An arginine on a strand of cytidine deaminase stands out at this binding site, between a hydrophobic patch and loops rich in charged residues. The binder is an antibody Fv.

Target: MTESDRKTPIDALFDAAGSVRERAHAPYSRFRVGAAVIDETGALHTGCNVENAAYPEGICAEAAAIAAMVASGGRRIRAIAVIGSGAAMTTPCGGCRQRIREFADADTRIHLHDPATDSRHSLSLEELLPLAFGPANLKDEIR

Starting design: VH: EVQLQESGTELVKPGASVKISCKASGYTDPYDAMHWVKQRPEQGLEWIGYIRAANGITKYNEKFKVKATLTADQSSSTAYMQLNSLTSEDSAVYFCKRGNSRKRYLDYWGQGTTLTVSS VL: DIELTQSPSSLSASLGGKVTITCKASQDIGSIDGWYQHKPGKGPRLLIHYTSKLVPGIPSRFRGSGSGRDYSFSISNLEGGDIATYYCLQVFLTSTFGGGTKLEIK

Predicted structure:
């Protein structure tokens, strides 16, 4: 056994996202997405997309993972991974980038997988959502 | 501003148990995790585990799973750590700490509780 | 489990000088979650969070950097108040502190 045979923390994050992706409810598009979040304590939370016949009522994987985090008491995203099921690299849609922003900072790492090259990418939230609207824009009135 | 007040210094005999408390004052989110950290003389800091008072969720460093039991009383904003079957290796300073749900840089520590295990 | 190897374990430097402390993770952790200053009789104080972000109120002569497995922390223009032990911390699945670096100033 070499050092390269051991599962890294980032491997565990992607494995969790991939595993939950397989449980997605996506009968209309057949496009399954999984997301895995590490919160401020290091705890792992997962979610997958849940489609709806009324398309605007669907829930993205990132939103589901964040909801699981918040329900368990987690309040900040240390890192998040997103894995889709298509041939191209799945990135968060614009709405999900905003949802991540609520619980993240500009430098928070977003981990993505490109199935074409079997490669991983790490991007900051700022790279994906520059000049984001965030809690500071509403002053410190939030409870 | 959050302040954390730990229980006082303890001198105990080997084999006994002790319960250390950490009371939070100021605005706190009961879901914010209260962590416990051990510091032995001439040795570094070791993370023991955490508890979220609001829902009772805990996580332990594997090294401390048997040694330590974490509990909390949300109504009094107090977290507790019980240490069992004390030996001289348990002699240390024990800190409680917690973060802040909104700001990554807010980080609060208690003053430390010195535990001396002596025959 | 993730280990953090902190180097050096101790060092001595002159007032006004600069020191650098390293923290190497046993595996890629993406970011180091904190650098702490610890003085006897007090709780540790967070100086830098998420690799390089300075805590508000901490002087800019404290600096962090790094990525992957390799992280650095430096103090410029050393002052007597910087005498302390410094620790790195990671919080990816588990929490781990580095072994600490004891800083002495002449």
């Amino acid at each position: 056994m070499t050092e390269s045979d051991r599962k890294t923390p980032i491997d565990a994050l992607f494995d969790a996202a991939g595993s939950v992706r397989e449980r997605a409810h996506a009968p209309y598009s057949r496009f399954r997405v999984g997301a895995a979040v590490i919160d401020e304590t290091g705890a792992l939370h997962t979610g997958c997309n849940v489609e709806n016949a009324a398309y605007p009522e669907g829930i993205c994987a990132e939103a589901a993972a964040i909801a699981a985090m918040v329900a368990s008491g987690g309040r900040r995203i240390r890192a998040i991974a997103v894995i889709g099921s298509g041939a191209a690299m799945t990135t968060p849609c614009g709405g999900c980038r905003q949802r991540i922003r609520e619980f993240a900072d500009a430098d928070t790492r977003i981990h993505l997988h490109d199935p074409a090259t079997d490669s991983r990418h790490s991007l900051s939230l700022e790279e994906l959502l520059p000049l984001a609207f965030g809690p500071a824009n509403l002053k410190d009135e939030i409870r | 501003e959050v302040q954390l007040q730990e229980s006082g210094t303890e001198l105990v005999k080997p084999g006994a148990s002790v319960k250390i408390s950490c009371k939070a004052s100021g605005y706190t989110d009961p879901y914010d995790a209260m962590h416990w950290v051990k510091q032995r003389p001439e040795q570094g800091l070791e993370w023991i585990g955490y508890i979220r008072a609001a829902n009772g969720i805990t996580k332990y460093n594997e090294k401390f799973k048997v040694k330590a039991t974490l509990t909390a009383d949300q109504s009094s904003s107090t977290a507790y750590m019980q240490l069992n079957s004390l030996t001289s290796e348990d002699s240390a300073v024990y800190f409680c700490k917690r973060g802040n749900s909104r700001k990554r840089y807010l980080d609060y520590w208690g003053q430390g509780t010195t535990l001396t295990v002596s025959s | 489990d993730i280990e953090l190897t902190q180097s050096p374990s101790s060092l001595s430097a002159s007032l006004g000088g600069k020191v650098t402390i390293t923290c190497k993770a046993s595996q890629d952790i993406g970011s180091i979650d904190g650098w702490y200053q610890h003085k006897p009789g007090k709780g540790p104080r967070l100086l830098i969070h998420y690799t390089s972000k300075l805590v508000p109120g901490i002087p800019s002569r404290f600096r962090g950097s790094g990525s992957g497995r390799d992280y650095s922390f430096s103090i410029s223009n050393l002052e007597g108040g910087d005498i302390a032990t410094y620790y790195c911390l990671q919080v990816f699945l588990t929490s781990t502190f580095g072994g600490g670096t004891k800083l002495e100033i002449k």

All structures and outcomes here are computed, and none has been checked by experiment. Binder residues carry H: (heavy chain) or L: (light chain) and are numbered sequentially along each chain. Target residues, such as that arginine, R78, have no prefix. Each variant is built on and compared with the baseline, the best design so far.

Problem: H:A33 grazes T41, and H:S101 rests against R75. What does H:A33L+H:S101T do?

Solution: Predicted affinity decreases sharply, and the starting design stays. No reliable pose emerges, so contacts cannot explain the loss or assign it to either change.

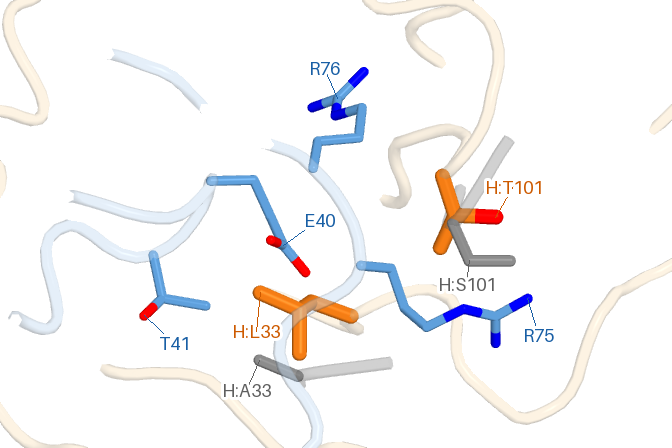
H:A33L+H:S101T near E40, T41, R75 and R76, with old side chains gray, new ones orange and target residues blue. Each close-up shows one of several predicted models, with close polar atoms joined by dashes; the text follows the consensus of the predictions, so the two can differ.

Problem: H:I57 lies against S72, while H:R104 touches R76 and forms salt bridges with D105 and D107. How does H:I57Q+H:R104E fare?

Solution: The pair is predicted to be deleterious and is dropped. The glutamine hardly reaches S72, and the glutamate puts a negative charge beside D105. Repulsion and looser packing may both contribute.

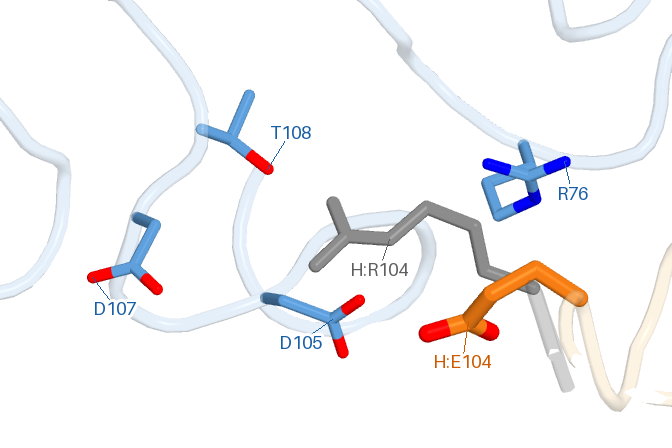
H:R104E beside R76, D105 and D107.

Problem: L:Y50 hydrogen-bonds to the backbone of R78 and R109 and contacts D107 and T108. L:V91 touches T41, and its backbone bonds to R78. What follows from L:Y50H+L:V91L?

Solution: A large decrease in predicted affinity leaves the baseline in place. The complex cannot be modelled with confidence, so the cause remains unknown.

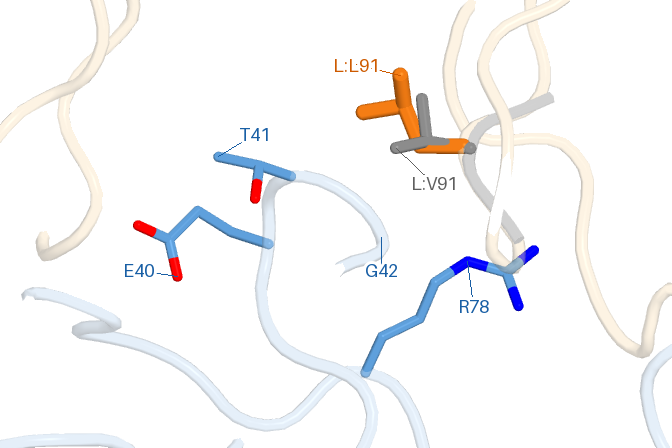
L:V91L among E40, T41, G42 and R78.

Problem: H:R104 pairs with D105 and D107. L:L93 covers P9 and I38 and shares a backbone hydrogen bond with G42. What is the effect of H:R104Q+L:L93Y?

Solution: Predicted affinity decreases, and neither change is kept. The glutamine retains only R76 and the tyrosine only P9. Losing salt bridges and hydrogen bonds with nothing in return probably explains it.

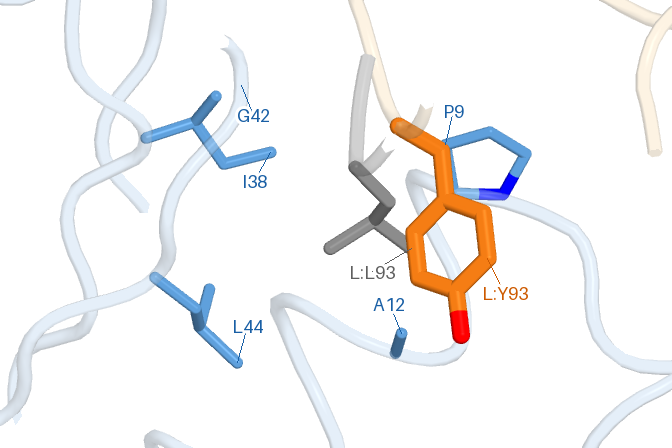
L:L93Y near P9, I38 and G42.

Problem: In CDR-H3, H:G99 has no stable contact, while H:R104 meets R76, D105 and D107. What happens with H:G99Q+H:R104P?

Solution: Predicted affinity increases, and this variant becomes the baseline. H:Q99 lies against E40 and hydrogen-bonds to its backbone, while H:P104 touches E40 and R76. These contacts, perhaps helped by a stiffer loop, appear to outweigh the lost salt bridges.

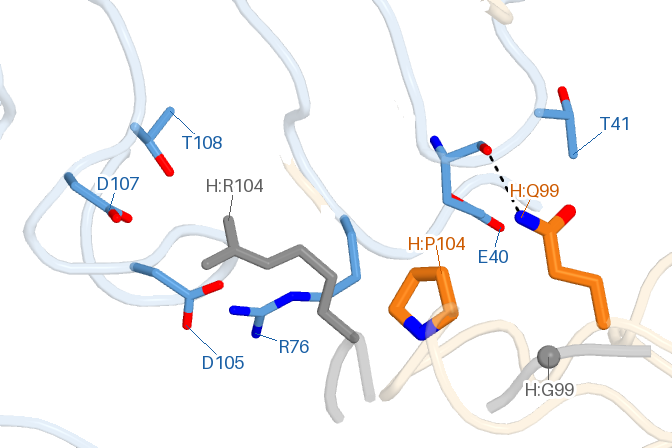
H:G99Q+H:R104P with E40, R76, D105 and D107.

Problem: H:Y50 touches and hydrogen-bonds to T41, and H:I57 leans on S72. How does H:Y50H+H:I57T compare?

Solution: It is predicted to be deleterious and is set aside. The histidine meets T41 without the hydrogen bond, and the threonine only brushes S72. The smaller side chains may lack the necessary reach.

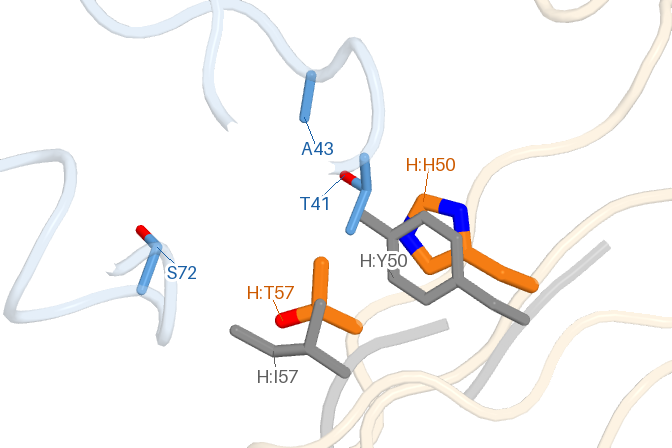
H:Y50H+H:I57T near T41, A43 and S72.

Problem: L:D33 forms a salt bridge with R78, and L:F92 sits on P9, I10, L13 and I38. What does L:D33Y+L:F92L do?

Solution: The baseline stays, because predicted affinity decreases. The tyrosine scarcely meets R78, and the leucine loses I10 and L13. Poorer coverage of the hydrophobic patch is a plausible cause, though neither change is tested alone.

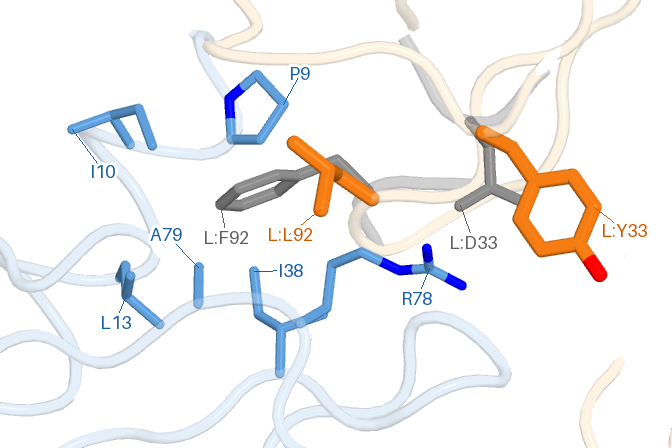
L:D33Y+L:F92L with P9, I10, L13, I38 and R78.

Problem: H:R102 lies against the like-charged R75, and L:I32 makes no lasting contact. What comes of H:R102E+L:I32L?

Solution: The pair is predicted to be neutral and is not adopted. The glutamate touches R75 without forming a salt bridge, and the leucine stays clear of the target. The original repulsion may cost little.

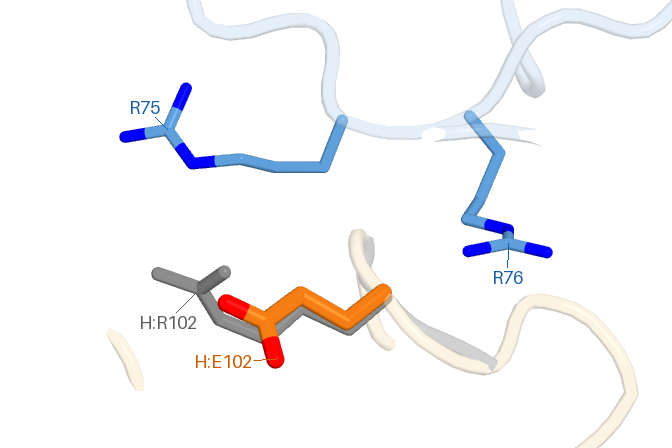
H:R102E beside R75 and R76.

Problem: In CDR-L1, L:G30 grazes I10, and L:I32 has no regular partner on the target. How does L:G30D+L:I32L fare?

Solution: It is predicted to be beneficial, and both changes join the baseline. L:D30 rests against R109 and hydrogen-bonds to H111, while L:L32 brushes R78. Aspartate suits this basic corner and is the likelier contributor, since L:I32L also appears in the preceding neutral pair.

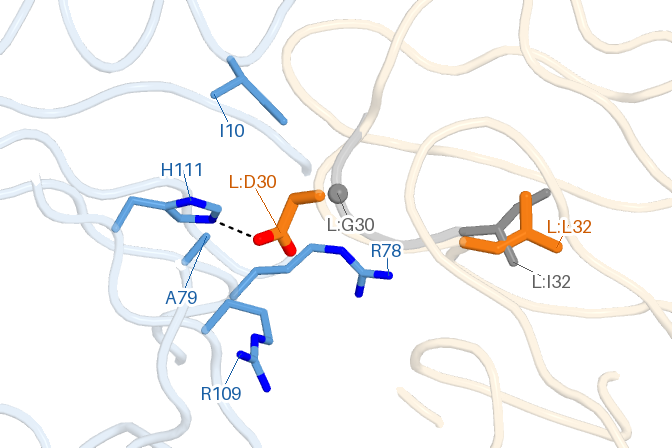
L:G30D+L:I32L near I10, R78, R109 and H111.

Problem: L:D28 skims T8, P9 and I10, and L:D33 has its salt bridge with R78. What happens with L:D28A+L:D33Y?

Solution: Predicted affinity is about unchanged, and the baseline stands. The alanine skims T8 and P9, and the tyrosine now lies against R78. The salt bridge seems replaceable here, which points toward L:F92L in the earlier loss, although the neighbouring residues have since changed.

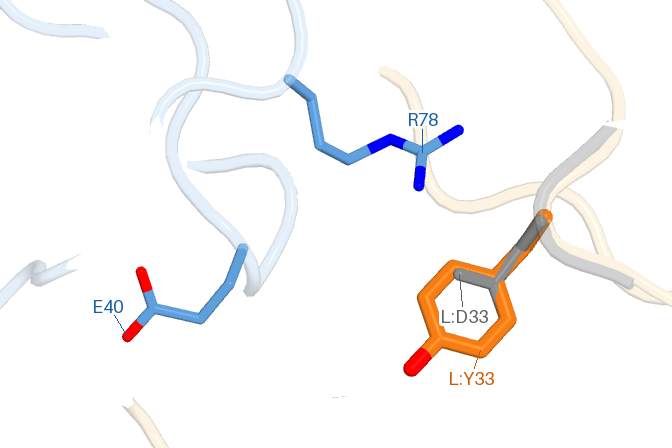
L:D33Y beside E40 and R78.

Problem: L:I29 lightly touches P9 and I10, and L:L32 just reaches R78. What is the effect of L:I29L+L:L32E?

Solution: The variant is discarded as predicted affinity decreases. L:E32 gains a salt bridge with R78, but L:L29 loses touch with the target, L:D30 leaves R109, and L:S31 and L:D33 give up contacts with R78. The new bridge may come at the expense of the loop's fit.

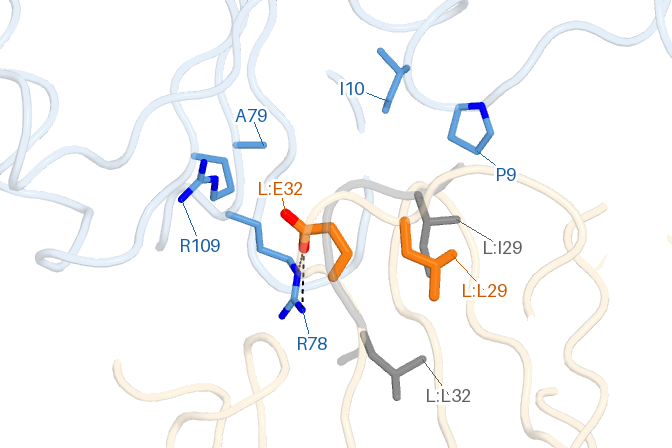
L:I29L+L:L32E with P9, I10, R78 and R109.

Problem: H:Q99 bonds to the backbone of E40. L:Y50 bonds to that of R78 and R109 and lies along D107 and T108. What does H:Q99K+L:Y50R do?

Solution: The changes are predicted to be deleterious and are not kept. The arginine forms salt bridges with D105 and D107 but loses the tyrosine's bonds and approaches the like-charged R76. Neither the lysine nor H:P104 holds E40. The new charge pairs apparently cannot repay these losses.

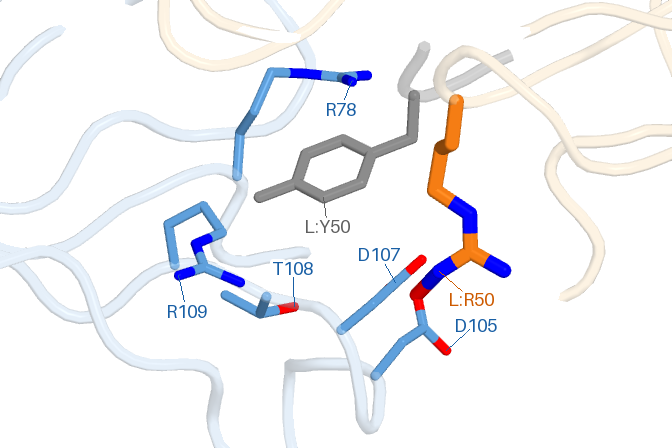
L:Y50R among R78, D105, D107 and R109.

Problem: L:S31 hydrogen-bonds to R78, and L:V91 rests against the same arginine. How does L:S31L+L:V91N compare?

Solution: Predicted affinity increases, giving a new baseline. L:L31 lies along R78 and bonds to it through its own backbone, while L:N91 bonds to the backbone of E40. L:I29 and L:F92 also engage R78, though L:Y50 loses contacts. Closer enclosure of R78 and the added bond to E40 may both help.

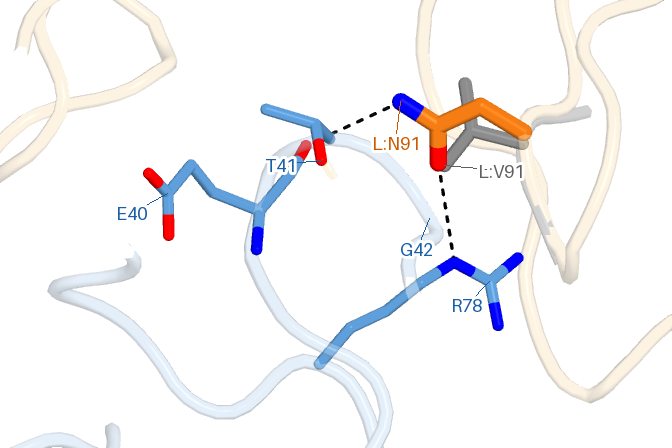
L:V91N near E40, T41, G42 and R78.

Problem: H:R52 forms salt bridges with D39 and E40 and bonds to the backbone of G73, while L:L31 holds R78. What follows from H:R52L+L:L31W?

Solution: The pair is predicted to be deleterious, so the baseline remains. The leucine keeps only packing against G73, the tryptophan spreads over P9, I38, R78 and A79, and the binder shifts position. Lost charge pairing, added bulk or both could be responsible.

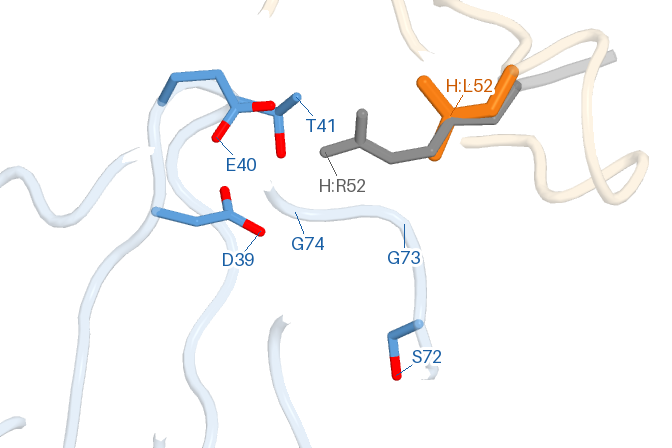
H:R52L beside D39, E40 and G73.

The best design combines H:G99Q+H:R104P, L:G30D+L:I32L and L:S31L+L:V91N. Its interface is modelled with confidence, and its predicted affinity is far above that of the start.

Final design: VH: EVQLQESGTELVKPGASVKISCKASGYTDPYDAMHWVKQRPEQGLEWIGYIRAANGITKYNEKFKVKATLTADQSSSTAYMQLNSLTSEDSAVYFCKRQNSRKPYLDYWGQGTTLTVSS VL: DIELTQSPSSLSASLGGKVTITCKASQDIDLLDGWYQHKPGKGPRLLIHYTSKLVPGIPSRFRGSGSGRDYSFSISNLEGGDIATYYCLQNFLTSTFGGGTKLEIK

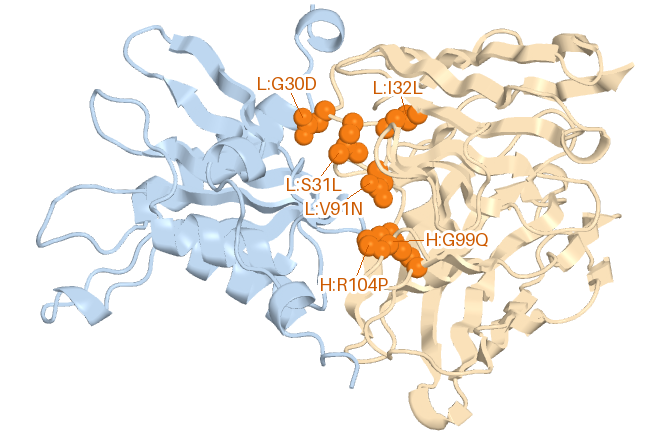
The final complex, with the target pale blue, the binder pale orange and the changed side chains as orange spheres.

Against this target, the predictions favor a binder that surrounds R78 and holds the loop around E40. At R78, that means leucine packing from L:31 and backbone hydrogen bonds from L:29 and L:31, with aspartate or tyrosine tolerated at L:33. At E40, it means neutral amides at H:99 and L:91 to bond to the backbone, proline at H:104 for packing, and arginine at H:52 to pair with D39 and E40.

Around this core, they favor phenylalanine at L:92 and leucine at L:93 on the hydrophobic patch, aspartate at L:30 toward R109 and H111, tyrosine at H:50 for T41, and isoleucine at H:57 for S72. They disfavor shrinking side chains on the hydrophobic patch or at T41 and S72, placing an acid beside D105, and gaining salt bridges at the cost of existing hydrogen bonds and packing. Every change comes paired with another, so each single-position preference remains an inference.